The target is a bacterial OmpR/PhoB-type domain-containing protein.

Target sequence: MRDGIPRLLVIEGDASPPVPSDPYEDWVRPPISRLDLQARVATLRSRLIDGNVPSIDSVGRLSFGSRAVTVSSTQVQLMELFVARFREVVHRDELWQRLTEHSVGVPTRNSLDLHIRRLRQRIAIVKLSLETVRGRGYLLQPCSTVV

Starting binder sequence: SNIRILFRLPVIFISKKGEEEYTIELIEVEKKGKKPEFRVIAYKDGKRIGVYSKKELKKLPKRIRKILELLIDIIAQ

In silico complex, binder last:
């Protein structure tokens, strides 16, 4: 299986477990404890939302998995950047520039923060989150809750 | 019917004899007017070996059956 794809190793008998170095890999040894498996799957499952990539269309429908929500025209401009760079940091300067190119008037520093706050609330409906990366910008990712 | 993939998980069995890889997809199948049912699609070494209902899990190799039963219980909650 490939790097970046969550996977579970079952270490049978007296085979050696792997040295932990890959956040997408975990292991159990039989007999398998339900509590141990539950904890490991919960961690891996935050990365098992694979094949789900958000999409945004020109009329403001943001889709992720089986859920969709409508966002405003200004929110579309920001979400196009976030969706194109899903799971990557989008710097504040880039978001600011997009707002200035596609809005009436000159956005203030506070207006970006207000847009981010409102967007964060809206996209939670489709189980997406915007995480603040201090000193850099924001990161679009699946919601961080374990399940 | 609607099909939703709940998760896809490679499970690699490691023993002194070597490795065997299975890939497990837990899916939810929803038909009009019926309760959702769970299905498992299992692959071995990239080849689909079957689609199994909850009752049919006993047809899977014993070593992966127990993990699947636990996974279904954990996810279906």
């Amino acid at each position: 299986m490939r790097d970046g794809i969550p996977r579970l190793l079952v270490i049978e008998g007296d085979a050696s477990p792997p040295v932990p170095s890959d956040p997408y890999e975990d292991w159990v040894r039989p007999p398998i404890s339900r509590l141990d498996l539950q904890a490991r799957v919960a961690t891996l499952r935050s990365r098992l939302i694979d094949g789900n990539v958000p999409s945004i269309d020109s009329v403001g429908r943001l889709s992720f998995g089986s859920r969709a929500v409508t966002v405003s025209s200004t929110q579309v401009q920001l979400m196009e950047l976030f969706v194109a760079r899903f799971r990557e940091v989008v710097h504040r300067d880039e978001l600011w520039q997009r707002l200035t190119e596609h809005s009436v008037g000159v956005p203030t520093r506070n207006s970006l923060d207000l847009h981010i706050r409102r967007l964060r609330q809206r996209i939670a409906i489709v189980k997406l989150s915007l995480e603040t990366v201090r000193g850099r910008g924001y990161l679009l990712q699946p919601c961080s809750t374990v399940v | 019917s609607n099909i939703r993939i709940l998760f896809r998980l490679p499970v690699i069995f490691i023993s002194k004899k070597g490795e065997e890889e299975y890939t497990i997809e837990l899916i939810e199948v929803e038909k009009k007017g019926k309760k959702p049912e769970f299905r498992v699609i299992a692959y071995k070494d990239g080849k689909r070996i079957g689609v199994y209902s909850k009752k049919e899990l006993k047809k899977l190799p014993k070593r992966i059956r127990k993990i699947l039963e636990l996974l279904i219980d954990i996810i279906a909650q």

All structures and binding changes described here are computational predictions, not laboratory measurements.

As far as binding the target goes, the binder mutant F38Y/L70M is predicted to be beneficial. In the binder's second helix, L70 lies against target I32, R34 and L37, and M70 keeps the latter two contacts as the pose shifts. Binder L9 and I67 also lose contacts, while position 38, in the third strand, makes no lasting contact as either residue. Flexible methionine may suit this largely nonpolar patch, but the contacts do not explain the gain. The mutant becomes the current lead.

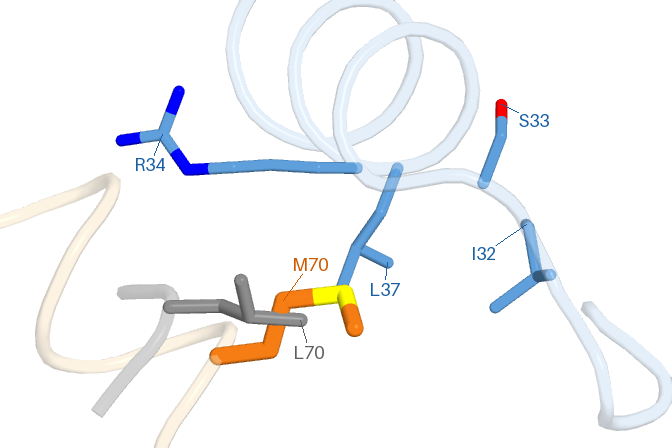
L70M near target I32, S33, R34 and L37, with the old binder laid onto the new pose; the old side chain is gray, the new one orange and the target's residues blue. Throughout, dashed lines are the polar contacts of just the one model drawn; the text goes by what most predictions agree on, which may be fewer bonds.

Predicted affinity for the target after I12V and F13W is reduced. Both positions lie in the binder's first strand, which pairs with a target strand. The shorter V12 keeps the backbone hydrogen bonds to target L8 and V10 and the packing against L9, but no longer reaches R7. W13 covers target V10 and E12 as F13 does. The smaller side chain or the bulkier ring may fit less well, and neither is kept.

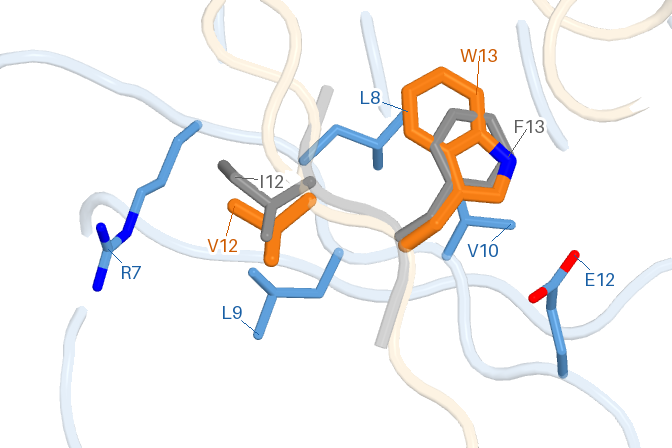
I12V and F13W with target R7, L8, L9, V10 and E12.

The next mutant carries V11M and I14F, and the computed verdict is destabilizing for binding. In the first strand, V11 grazes target L8 and V10, whereas M11 grazes only L8. F14 retains the packing of I14 against target L9 and I11 and its backbone hydrogen bonds to V10 and E12. Contacts are gained elsewhere, so their pattern does not explain the decline. One possibility is that both substitutions remove β-branched residues, which favor strand geometry.

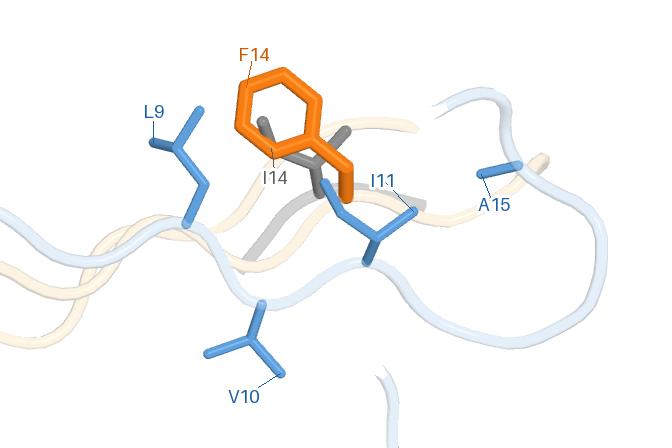
I14F with target L9, V10, I11 and A15.

The predicted consequence of F7L and Y43D is preserved binding. First-strand F7 rests against target R45 and L48, while the smaller L7 reaches only R45. In the third strand, D43 loses the hydrogen bonds that Y43 makes to target R85 and E94. The pose shifts, and new contacts from binder L6 to the target R45 backbone and from I67 and M70 to target I32 may compensate. The current lead is unchanged.

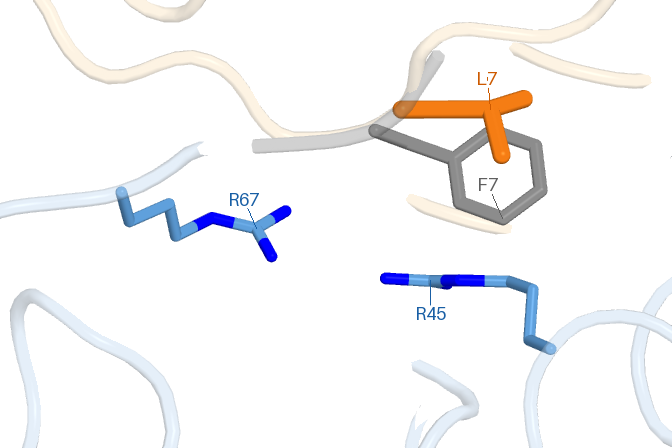
F7L with target R45 and R67, the old binder laid onto the new pose.

In the prediction, E21I with R63K likely disfavors complex formation. Isoleucine at position 21, in the second strand, removes a salt bridge to target R2. In the second helix, K63 maintains the salt bridge that R63 makes with target E12. Binder E25 also comes close to the like-charged target E94. A poorer charge match is a plausible cause, and the pair is discarded.

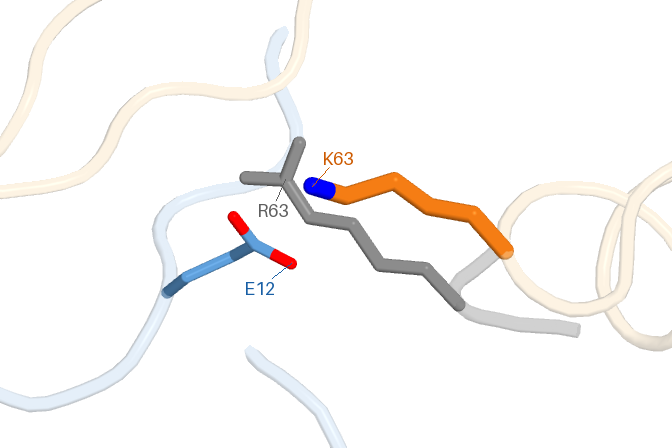
R63K with target E12.

Regarding the target, the F13Y/E21R mutant is predicted to be a worse binder than the current lead. Y13 keeps the packing against target V10 and E12, adding a hydroxyl but no new partner. R21 loses the salt bridge to target R2 and makes no stable contact. Both mutants lacking E21 thus decline, as do both that alter F13, although neither position is changed alone.

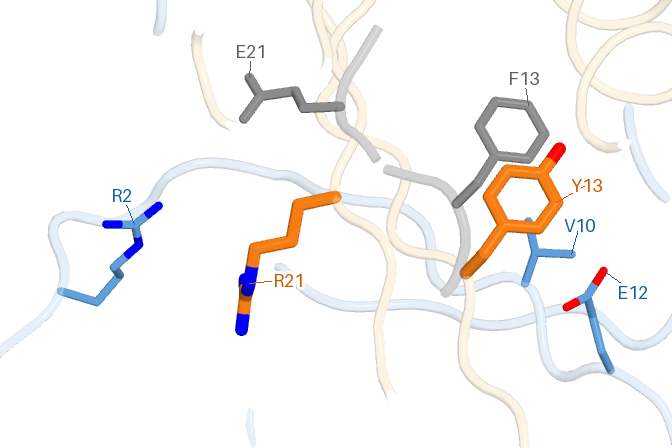
F13Y and E21R with target R2, V10 and E12.

For target binding, P10S with E30K is computed to be beneficial. First-strand P10 packs against target R7 and forms a backbone hydrogen bond with L8. Serine keeps both and, having the amide hydrogen that proline lacks, adds a backbone bond to target P6. The pose shifts: binder F7 gains target P6 and V41, R8 gains target I5, and L9 leaves target R7. Position 30, in the second strand, stays clear of the target despite its charge reversal. Longer strand pairing or the altered charge could contribute, and the mutant becomes the current lead with both substitutions.

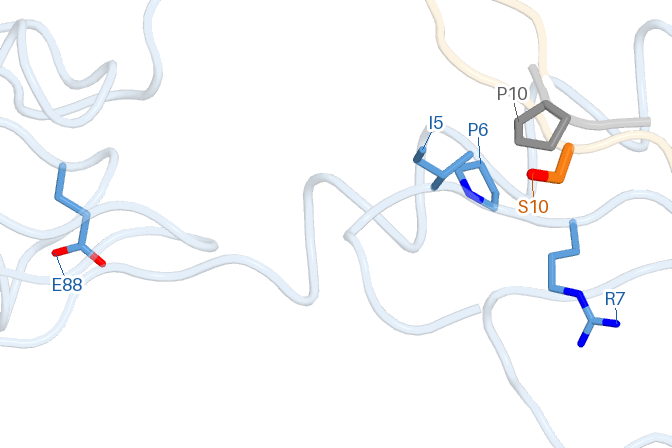
P10S with target I5, P6, R7 and E88.

Modelled affinity after M70L and I75L is essentially unchanged. Within the second helix, L70 keeps target R34 and L37 but gives up I32, which M70 reaches in the current lead. L75 packs against target V41 and R45, where I75 only brushes R45. The loss and gain may cancel, or both may be minor. M70 and I75 are retained.

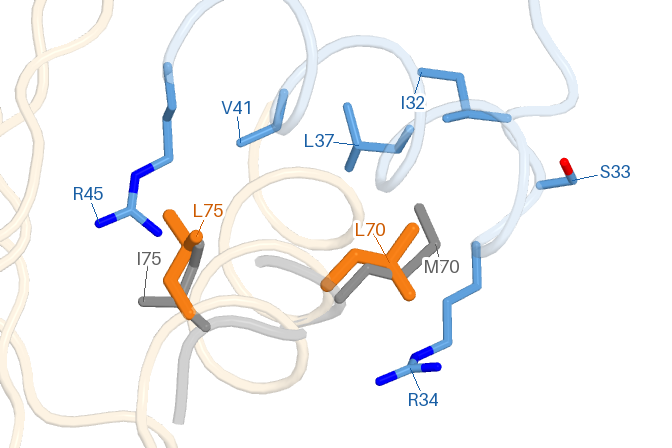
M70L and I75L with target I32, S33, R34, L37, V41 and R45.

The mutant combining Y22F and V29I receives a computed verdict of neutral for binding. Both positions belong to the second strand and have no persistent contact with the target before or after. Removing a hydroxyl and adding a methyl group at such sites evidently matters little, and neither is carried forward.

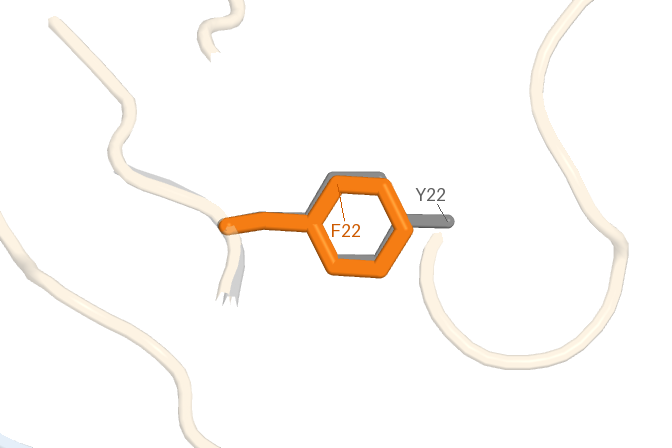
Y22F, with no target residue close enough to be drawn.

The expected consequence of I5L and S10A is preserved binding. Position 5, early in the first strand, makes no sustained contact as either residue. A10 reproduces the backbone hydrogen bonds of S10 to target P6 and L8 and its packing against R7, suggesting that the serine hydroxyl is dispensable. The current lead stands.

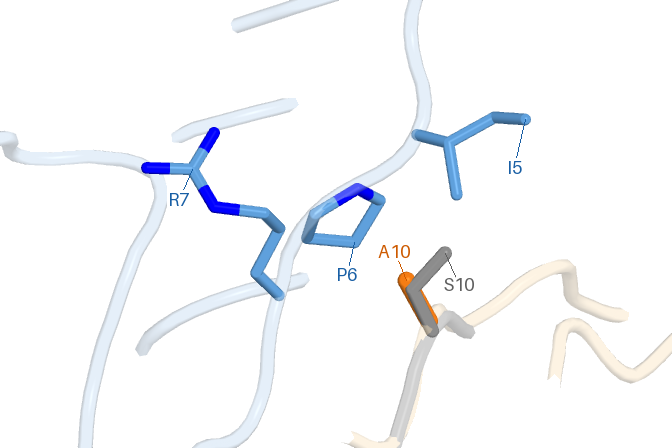
S10A with target I5, P6 and R7.

S10P with V51T is predicted to leave complex formation largely unaffected. Restoring proline removes the backbone bond to target P6, keeps the one to L8, and gives packing against I5 as well as R7. Position 51, in the fourth strand, remains out of contact. As the pose shifts, binder F7 trades target P6 for L48, and L9 replaces I12 against target R7. The extra backbone bond therefore seems replaceable, which cautions against crediting the earlier gain to serine alone. S10 and V51 are kept.

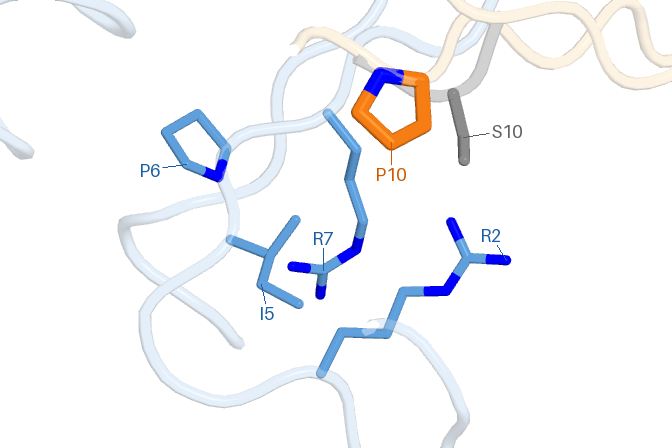
S10P with target R2, I5, P6 and R7, the old binder laid onto the new pose.

Toward the target, the V11S/M70F mutant is predicted to be a far worse binder than the current lead. S11 exchanges light nonpolar contact with target L8 and V10 for a hydrogen bond to E12. F70 keeps target R34 and L37 but touches S33 instead of I32. The pose shifts, with binder F7 moving from target R45 to R7 and L8, and binder L9 losing target P6 and L8. A small polar residue in the middle of the pairing strand may unsettle it, though the ring at 70 could also contribute. Both are discarded.

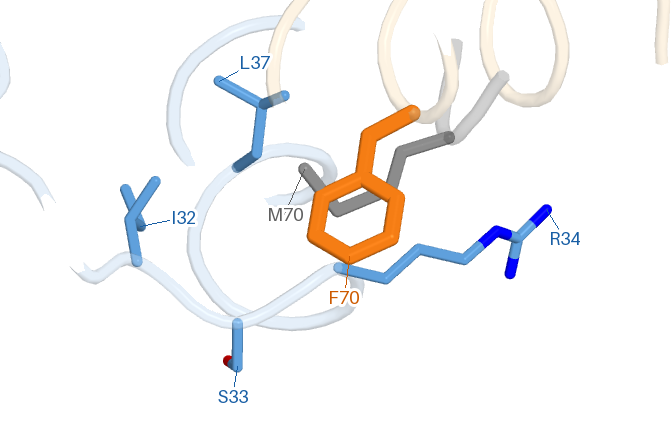
M70F with target I32, S33, R34 and L37.

As far as binding goes, L9N with M70L is modelled as detrimental. First-strand L9 packs against target P6 and L8; N9 keeps P6 and hydrogen-bonds to its backbone, but loses L8. L70 retains only target L37, and binder F7 loses target P6. New salt bridges from binder E25 and R48 to target R61 and D57 come with a like-charge approach between R48 and R61. Since M70L appears earlier in a neutral mutant, the polar residue at 9 is the likelier cause. The current lead is retained.

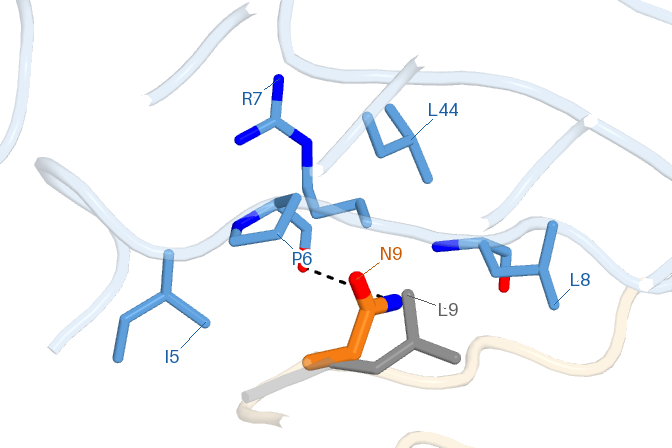
L9N with target I5, P6, R7, L8 and L44, the old binder laid onto the new pose.

Computed affinity following R8Q and M70Y is about the same. First-strand Q8 lies against target I5 as R8 does, so this contact appears not to need a charge. Y70 meets target S33, R34 and L37, while binder I74 loses R34. These are the same partners that F70 has, which points toward V11S in that mutant's large decline without isolating it. Neither substitution is adopted.

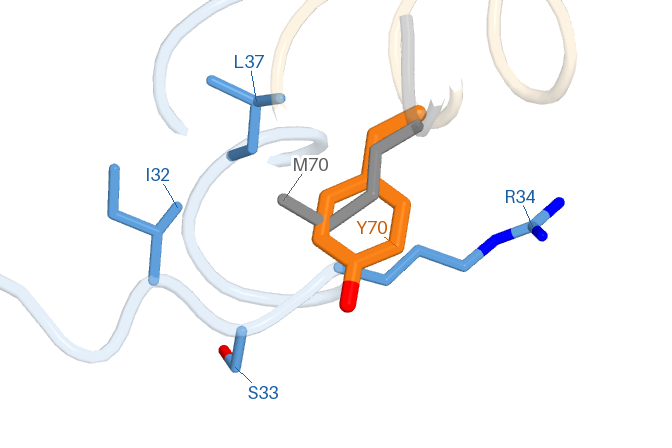
M70Y with target I32, S33, R34 and L37.

For the first-strand mutant R4Y/L9W, the predicted verdict is destabilizing for binding. Position 4 has no regular target partner in either form. W9 keeps target P6, loses L8 and reaches V41 and L44, while binder F7 loses target P6, V41 and R45. The large indole appears to displace F7, and new contacts from binder I74 and I75 to the target helix do not make up the difference. R4 and L9 stay.

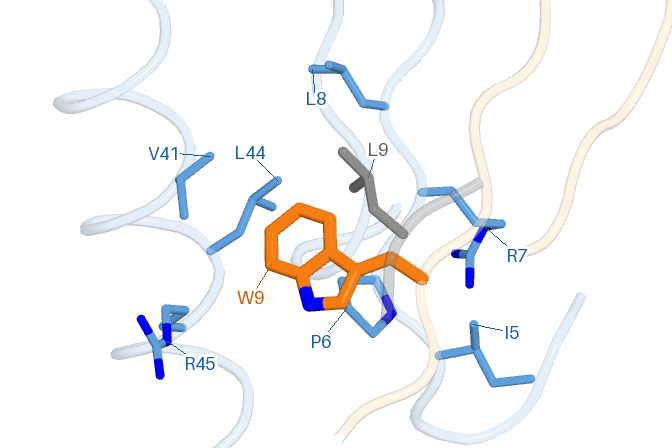
L9W with target I5, P6, R7, L8, V41, L44 and R45.

The modelled consequence of I5V and S10P is preserved binding. V5 makes only a glancing contact with target R87, where I5 has none. P10 again exchanges the backbone bond to target P6 for packing against I5. In the shifted pose, binder L9 takes over target R7 from I12, and I67 moves from target I32 to P30. This end of the strand seems to admit comparable arrangements, and the current lead is unchanged.

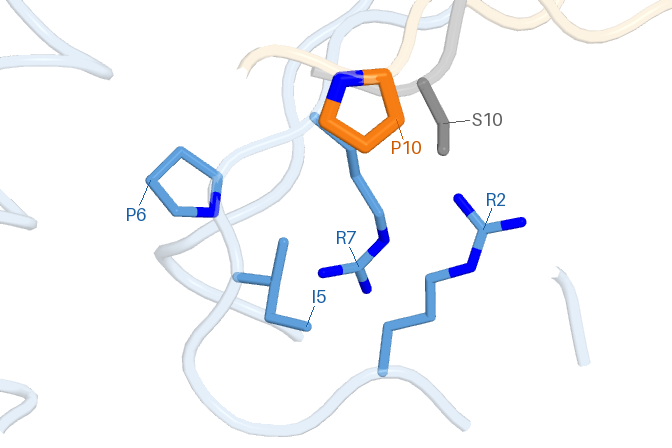
S10P with target R2, I5, P6 and R7, the old binder laid onto the new pose.

By prediction, S10T with L71M likely leaves complex formation unaffected. T10 keeps the backbone bonds to target P6 and L8 and the packing against R7, as expected for a site that works largely through its main chain. In the second helix, M71 only skims target L37, against which L71 packs, while binder I75 gains target V41. The helix seems to absorb this modest nonpolar exchange, and neither substitution is carried forward.

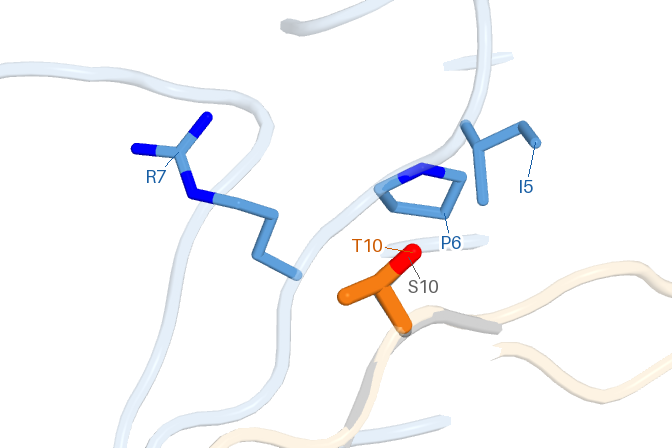
S10T with target I5, P6 and R7.

The F13P/I67K mutant is expected to be a far worse binder of the target than the current lead. P13 loses the ring's packing against target V10 and scarcely reaches E12, and proline is poorly suited to the middle of a strand. In the second helix, K67 keeps the contact of I67 with target I32 and adds V10, placing a charged residue against nonpolar side chains. The pose shifts, binder S10 loses its backbone bond to target P6, and F7 leaves target R45. Either substitution could be responsible, and both are discarded.

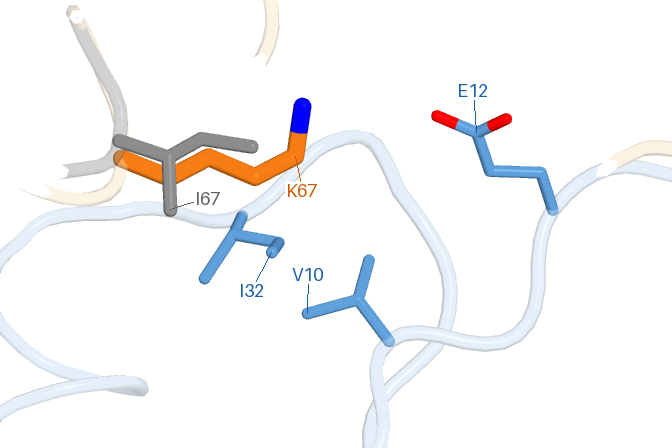
I67K with target V10, E12 and I32, the old binder laid onto the new pose.

The best design overall carries P10S, E30K, F38Y and L70M. It is predicted to bind far better than the starting design, with a confidently modelled interface.

Final binder sequence: SNIRILFRLSVIFISKKGEEEYTIELIEVKKKGKKPEYRVIAYKDGKRIGVYSKKELKKLPKRIRKILEMLIDIIAQ

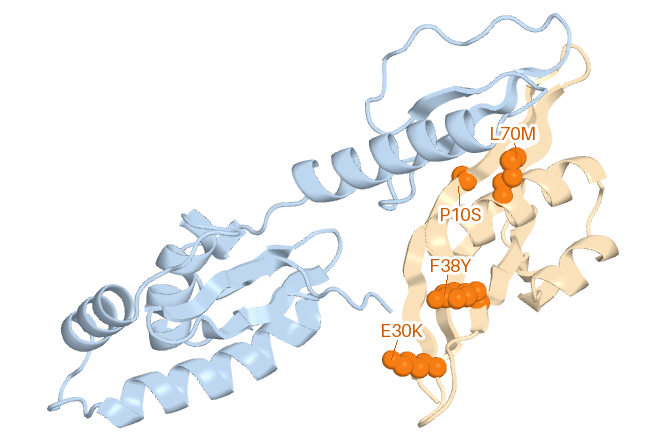
The final complex, with the target pale blue, the binder pale orange and the side chains that differ from the start as orange spheres.

The predictions favor a binder whose first strand pairs with the target backbone at P6, L8, V10 and E12, through binder positions 10, 12 and 14. Nonpolar side chains accompany this pairing: F7 against target P6, V41 and R45, a medium-sized L9 against P6 and L8, I12 and I14 against L9, and F13 over V10 and E12, with V11 kept in mid-strand. Position 10 accepts serine, alanine, threonine or proline. A helix completes the interface, presenting I67, M70, L71 and I74 to the target patch of I32, R34, L37 and Q38, with leucine or tyrosine also tolerated at 70. The favored designs keep R63 opposite target E12 and an acidic residue at 21.

Because all substitutions come in pairs, the cautions are inferences. The predictions argue most strongly against the mutants with serine at 11, proline at 13 or lysine at 67, and also against a polar or oversized residue at 9, larger rings at 13, and the loss of β-branching at 11 and 14.